# Reading a minibinder interface, edit by edit

The target is a Suppressor of fused-like domain-containing protein from Flavobacteriales: MDLQSYQSTYNKKQAVGALFIEDALKKIYPNATPNFYSPHVLSFEGGEDALDGVAIYRTDHYDHLISYGMSHLYYNEEAISGEYSKWGFEFSFRVKPSAKDHGEDPFWAINVLQNLGRFVYETKIYFDEFQFMPLGGTIRQDTDNDIVGIIFIKDPELGEIETPHGKVKFLQIIGINSSTLKSLENEPSYPHIKAVVQEIKQNNPQFICVV

The starting design is a 74-residue minibinder: RLEFDNWFGGPDFEPSPHMSKEEQIEQVELQIEYLEEQLEMLEEEGGSSEEYKRQKEKIEKNIERAEKLLKELQ

Predicted complex (target, then binder):
Amino acid sequence: MDLQSYQSTYNKKQAVGALFIEDALKKIYPNATPNFYSPHVLSFEGGEDALDGVAIYRTDHYDHLISYGMSHLYYNEEAISGEYSKWGFEFSFRVKPSAKDHGEDPFWAINVLQNLGRFVYETKIYFDEFQFMPLGGTIRQDTDNDIVGIIFIKDPELGEIETPHGKVKFLQIIGINSSTLKSLENEPSYPHIKAVVQEIKQNNPQFICVV
Amino acid sequence: RLEFDNWFGGPDFEPSPHMSKEEQIEQVELQIEYLEEQLEMLEEEGGSSEEYKRQKEKIEKNIERAEKLLKELQ
């Protein structure tokens, strides 16, 4: 889209990028209103948190978290020339509610997303599909779980979207246990990572994290 | 609290095929820089002899893999 069309379509008070993320989720959850969590001080105002927001869509079987902050969220005329919007993605994470949440939203999962976002901003090392990483501990520290690593894939429902600021992938986080992580670390080949994802998919096609 | 002490398992942690070769090289260089910084921090902080040795060997192995990948990209 050219600058003149962008200026005529949007005004500088609109969260242009965020609207496209919201619209993508409306296609999957047309009747849902997410709970939206923001840091006290936004990142563009000097805040320390990487993500300006995390949206949580509650379903009957899982909570779906979507990050807001790895892509260009706001009105930005200089962003219209990019092929990919900023880091090129937003995180997607599906988690099963547990009794330890006491009916509240999964703040532990919000913290996971903020930590991953902080890593990208601090190191400039960004993620893509079929990459994996250790977490240095369990994904949720207040439960007795063995999820100690993650794999990224393109979200099977959200995929990739076009925005005026470029493309945004939705990178689905897949939690993996210690034996799987050790196996990947011993043979970190692309075919091996894909085989692990396919094995997980057979019993967990939505990649819901249970902790 | 989550902490990231090892990012790279080897060749299939390669940059996305959608990156230019220049971007791929840059990402691997950043990965090496991160790992070297983690190694330096580990050596400064210390720890148990066994855990220190295990973590050091893991970081050094990952640096070696990343350097090999960088050489293949150039």

The target site combines a helix bearing Asn115, Leu116 and Phe119, a loop from Lys124 to Glu129, a strand from Phe130 to Pro134, and nearby Pro188 and Tyr190. Throughout, residues numbered above 100 are the target's and the rest are the binder's. Every structure and outcome here comes from a model's prediction rather than an experiment.

## 1. Pro11→Phe

Pro11, in a binder loop, only grazes Pro188. Would you expect phenylalanine here to destabilise the complex? Yes, the predicted loss is large, and the starting design stays. The mutant has no reliable pose, so contacts cannot explain why.

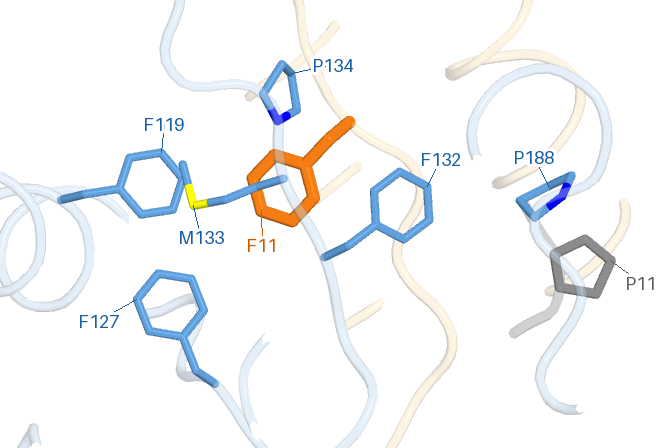
Pro11→Phe laid onto the earlier pose near Phe119, Met133 and Pro134, with the old side chain gray, the new one orange and target residues blue. Here and below, any dashes link polar atoms that lie close in one sampled model; the description keeps to bonds found in a majority of the models.

## 2. Pro11→Phe + Asp12→Phe + Tyr34→Phe

Loop residues Pro11 and Asp12 both brush Pro188, while Tyr34 in helix 2 rests against Phe119, Thr123 and Ile125. Would these edits raise or lower binding? Raise it, the model predicts, and all three are carried forward.

The pose shifts. Phe11 now lies against Phe119, Met133 and Pro134, Phe34 keeps the tyrosine's partners, and Phe12 makes no lasting contact. Trp7 also gains Leu116 and Leu135. More buried hydrophobic surface probably helps, but Phe11 apparently needs one or both companion edits, so none earns the credit alone.

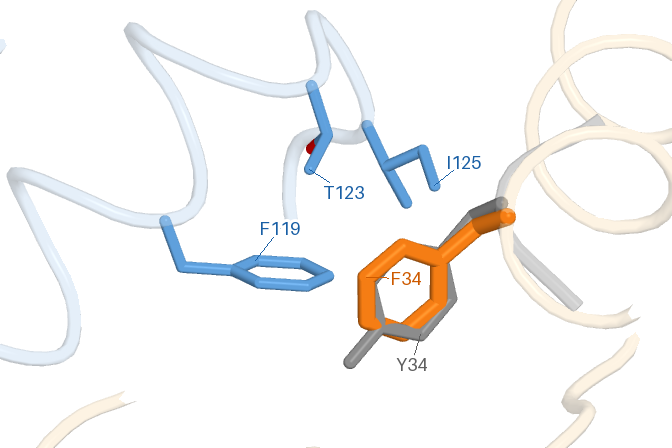
Tyr34→Phe beside Phe119, Thr123 and Ile125.

## 3. Glu3→Pro

Glu3, in helix 1, hardly reaches Asn115. Would proline tighten or loosen the grip? Neither, in the prediction, so the edit is dropped. Pro3 skims Asn115, Arg118, Phe119 and Glu122, suggesting a peripheral position.

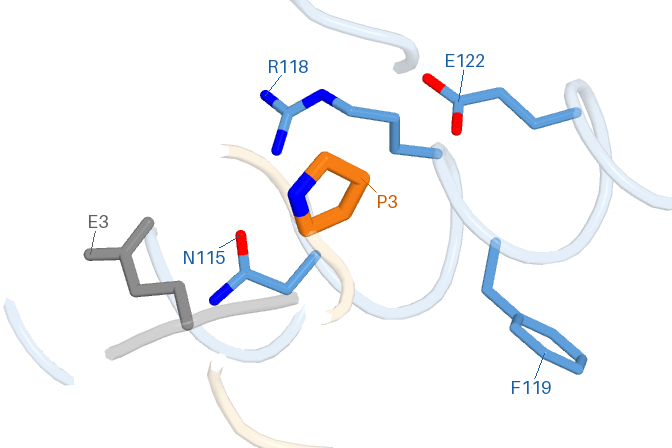
Glu3→Pro near Asn115, Arg118 and Phe119, with the old binder laid onto the new pose.

## 4. Phe4→Glu + Pro17→Met + Gln27→Tyr

Phe4 in helix 1 touches Asn115 and Arg118, and loop residue Pro17 meets Tyr190. Gln27 in helix 2 leans on Tyr126 and hydrogen-bonds to the backbone of Lys124 and Tyr126. Does this mutant bind better? No, predicted binding is far worse. No dependable pose emerges, and the three edits cannot be separated here.

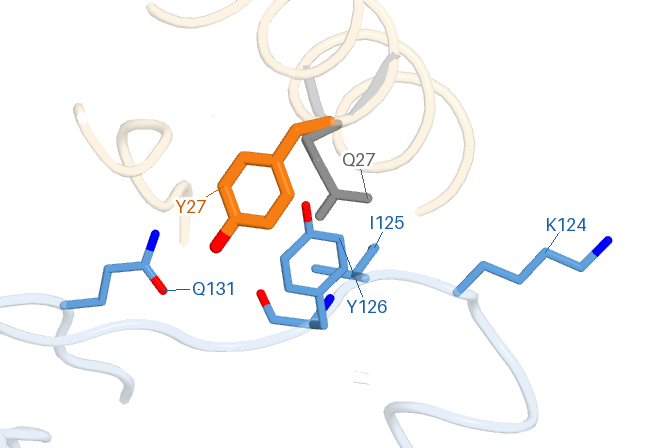
Gln27→Tyr laid onto the earlier pose near Lys124, Ile125 and Tyr126.

## 5. Gln27→Phe

Now Gln27, with its bonds to the target loop, changes alone. Does the mutant bind more tightly than the best design so far? No, modelled binding is much weaker, with no convincing pose. A phenyl ring cannot replace the amide's hydrogen bonds, which probably help position helix 2.

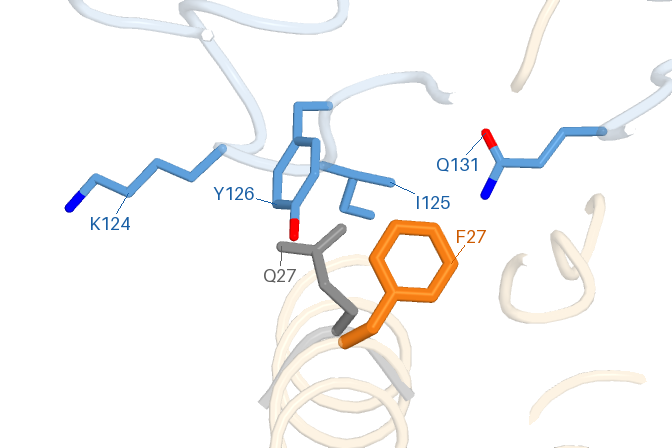
Gln27→Phe beside Lys124, Ile125 and Tyr126.

## 6. Asn6→Gln + Phe11→Lys + Arg65→Leu

Asn6 in helix 1 grazes Gly136, and Phe11 covers Phe119, Met133 and Pro134. Arg65 in helix 3 touches Pro188 and hydrogen-bonds to the Glu185 backbone. Is the binder improved by these edits? It appears not; predicted binding worsens.

Gln6 gains a hydrogen bond to the Gly136 backbone, but Lys11 keeps only Pro134 and Leu65 disengages. The salt bridge from Lys58 to Glu185 also goes. A charge at hydrophobic position 11 is one plausible cause among several.

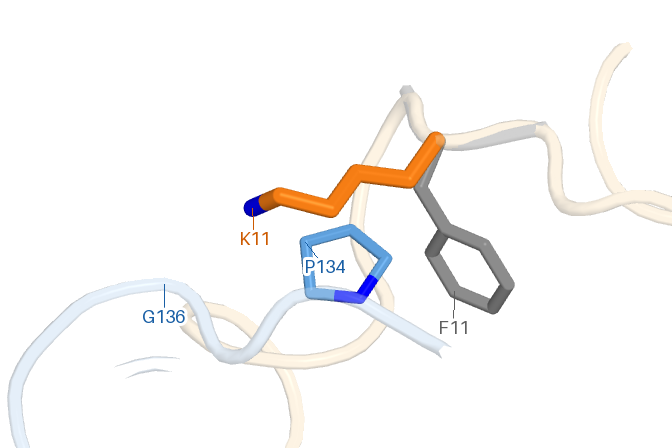
Phe11→Lys near Pro134 and Gly136, with the old binder laid onto the new pose.

## 7. Phe4→Trp + Phe8→Leu + Phe13→Tyr

In helix 1, Phe4 meets Asn115 and Arg118, while Phe8 meets Asn115, Leu116, Phe119 and Met133. Loop residue Phe13 touches Ile125, Phe127 and Gln131. Would you expect these edits to destabilise the complex? No, predicted stability stays about the same, and they are not kept.

Leu8 loses steady contact, but Trp4 reaches Asn115, Leu116 and Phe119. Tyr13 retains the old contacts and adds a hydrogen bond to the Tyr126 backbone. Gains and losses may cancel.

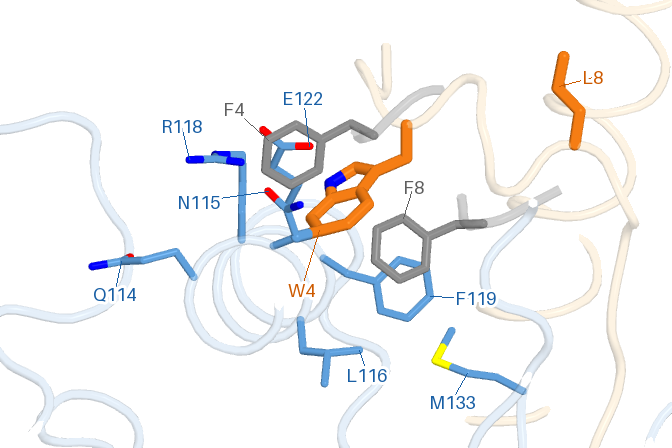
Phe4→Trp + Phe8→Leu beside Asn115, Leu116, Phe119 and Met133.

## 8. Phe11→Arg

Phe11 sits against Phe119, Met133 and Pro134. Relative to the best design so far, would arginine raise or lower binding? Lower it, by the model's estimate. Like lysine, arginine holds only Pro134. Phe13 picks up Phe119 and Met133 but gives up Gln131. This nonpolar patch seems poorly suited to a charged side chain.

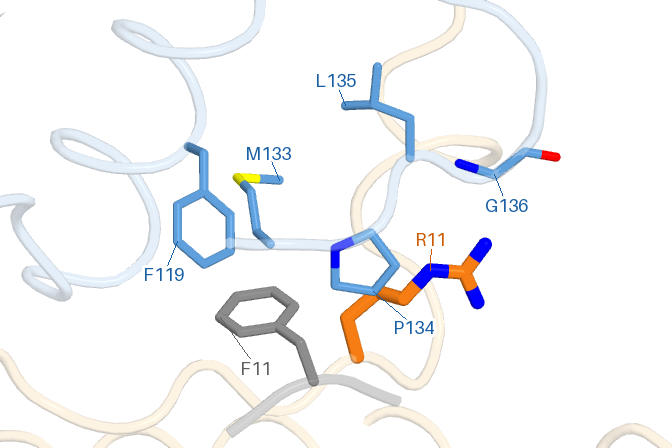
Phe11→Arg beside Phe119, Met133 and Pro134.

## 9. Ser16→Phe

Loop residue Ser16 nestles against Asp128 and hydrogen-bonds to it. Would phenylalanine tighten or loosen the grip? Loosen it greatly, the model predicts, leaving no trustworthy pose. The ring lacks serine's hydroxyl and may be too bulky for this polar spot.

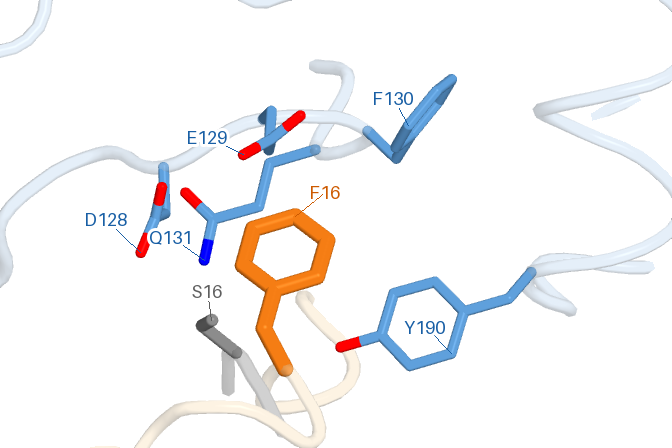
Ser16→Phe beside Asp128, Glu129 and Gln131.

## 10. Phe13→Leu

Phe13 contacts Ile125, Phe127 and Gln131. Does leucine make the binder bind better? Yes, predicted binding goes up, and this mutant becomes the best design so far.

Leu13 keeps Phe127 and Gln131. Nearby, Glu14 gains Pro188, while Ser16 meets Gln131 and moves its hydrogen bond from Asp128 to the Glu129 backbone. The smaller side chain may let the loop settle better, although Lys58 loses its salt bridge and Arg65 leaves Pro188.

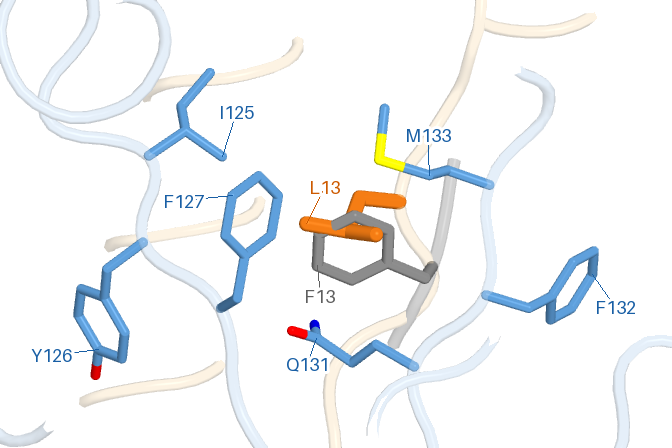
Phe13→Leu beside Ile125, Phe127 and Gln131.

## 11. Glu14→Arg

Loop residue Glu14 rests on Pro188, and its backbone hydrogen-bonds to Gln131. Does the arginine mutant bind more tightly? No, computed binding is weaker. The backbone bond survives, but the Pro188 contact goes and Ser16 switches back to Asp128. Arginine may undo the loop arrangement that came with Leu13.

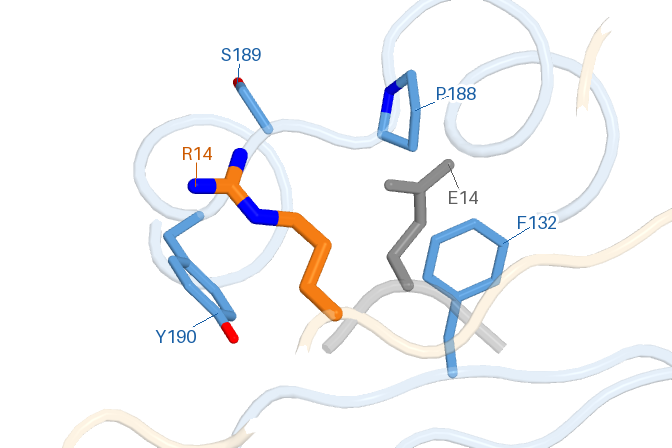
Glu14→Arg beside Phe132, Pro188 and Tyr190.

## 12. Glu14→Arg + Glu64→Ala + Lys68→Glu

Glu14 engages Gln131 and Pro188, whereas Glu64 and Lys68 in helix 3 have no stable target partners. Is the binder improved by changing all three? It appears not; modelled binding falls below that of the best design so far.

Arg14 adds a backbone hydrogen bond to Tyr190, and Lys58 regains Glu185, yet position 14 again loses Pro188. Extra polar contacts do not seem to compensate.

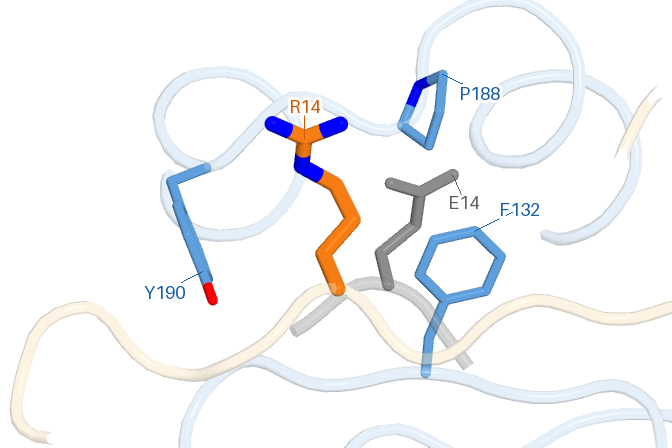
Glu14→Arg near Phe132, Pro188 and Tyr190.

## 13. Phe11→Tyr

The Phe11 ring lies on Phe119, Met133 and Pro134. Would you expect an added hydroxyl to destabilise the complex? Yes, and the predicted loss is large. Tyr11 retains only Pro134, as lysine and arginine do. Being aromatic seems insufficient, perhaps because burying a polar tip in this patch is costly.

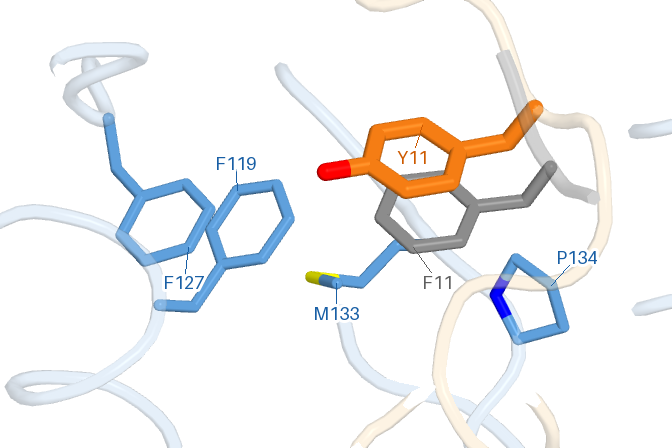
Phe11→Tyr beside Phe119, Phe127, Met133 and Pro134.

## 14. Pro17→Val

Pro17 lies against Tyr190. Would valine raise or lower binding? Lower it sharply, in the prediction, with no reliable pose to inspect. Proline restricts the backbone and fits well against aromatic rings, and either property may matter here.

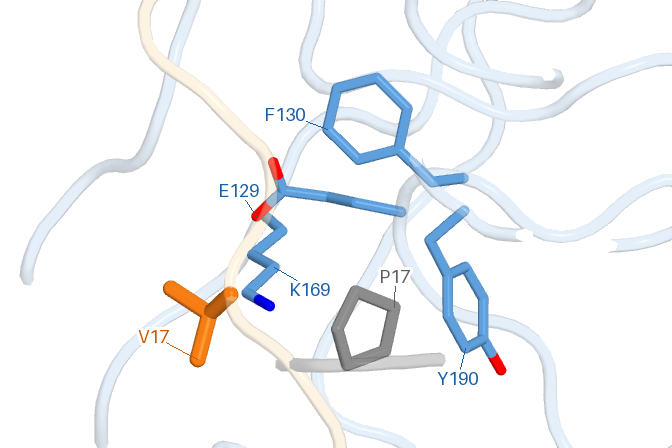
Pro17→Val laid onto the earlier pose near Phe130 and Tyr190.

## 15. Trp7→Phe + Leu13→Gln + Gln27→Leu

Trp7 in helix 1 contacts Val112, Asn115, Leu116 and Leu135, and hydrogen-bonds to the Leu135 backbone. Leu13 touches Phe127 and Gln131, and Gln27 bonds to the backbone of Lys124 and Tyr126. Would these edits tighten or loosen the grip? Loosen it greatly, the model predicts.

Phe7 merely brushes Leu135 and Gly136. Gln13 trades Phe127 for Phe132, bonding to its backbone, and Leu27 touches Tyr126 without hydrogen bonds. Lost anchoring at positions 7 and 27 is a plausible cause, though no edit is isolated.

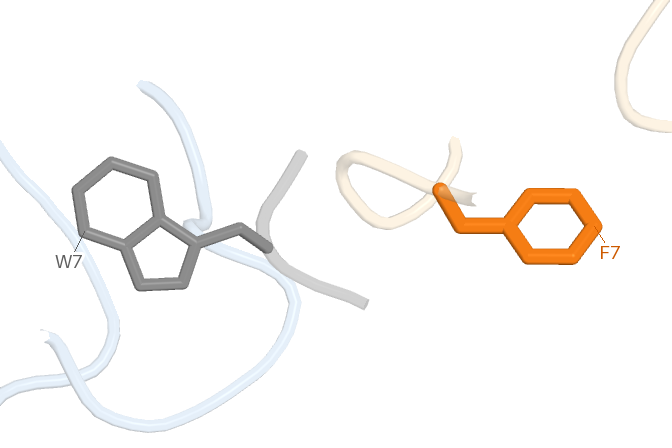
Trp7→Phe, with the old binder laid onto the new pose and no target residue close enough to draw.

## What this target wants

The best design overall is mutant 10, carrying Pro11→Phe + Asp12→Phe + Phe13→Leu + Tyr34→Phe. Its interface is confidently modelled, and it is predicted to bind far better than the start.

Its sequence is: RLEFDNWFGGFFLEPSPHMSKEEQIEQVELQIEFLEEQLEMLEEEGGSSEEYKRQKEKIEKNIERAEKLLKELQ

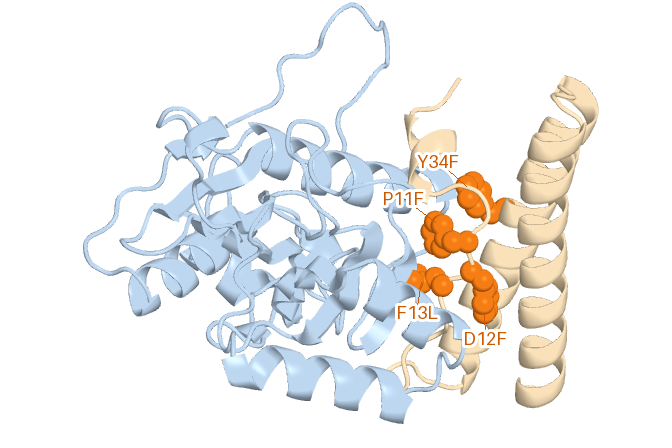
The final complex, with the target pale blue, the binder pale orange and side chains that differ from the start as orange spheres.

The predictions favor a hydrophobic core: Trp7, Phe8 and Phe11 across the target's Leu116, Phe119, Met133 and Leu135, with Leu30 and Phe34 against Ile125. Phenylalanine suits position 11 in company with the edits at 12 and 34, but not alone. At position 13, leucine is favored over phenylalanine.

Around that core, they favor hydrogen bonds to the target backbone from Gln27 and a small Ser16, along with Glu14 against Pro188 and Pro17 against Tyr190. They disfavor charged or hydroxyl-bearing side chains at 11, arginine at 14, a bulky ring at 16, and giving up the proline at 17 or the amide at 27.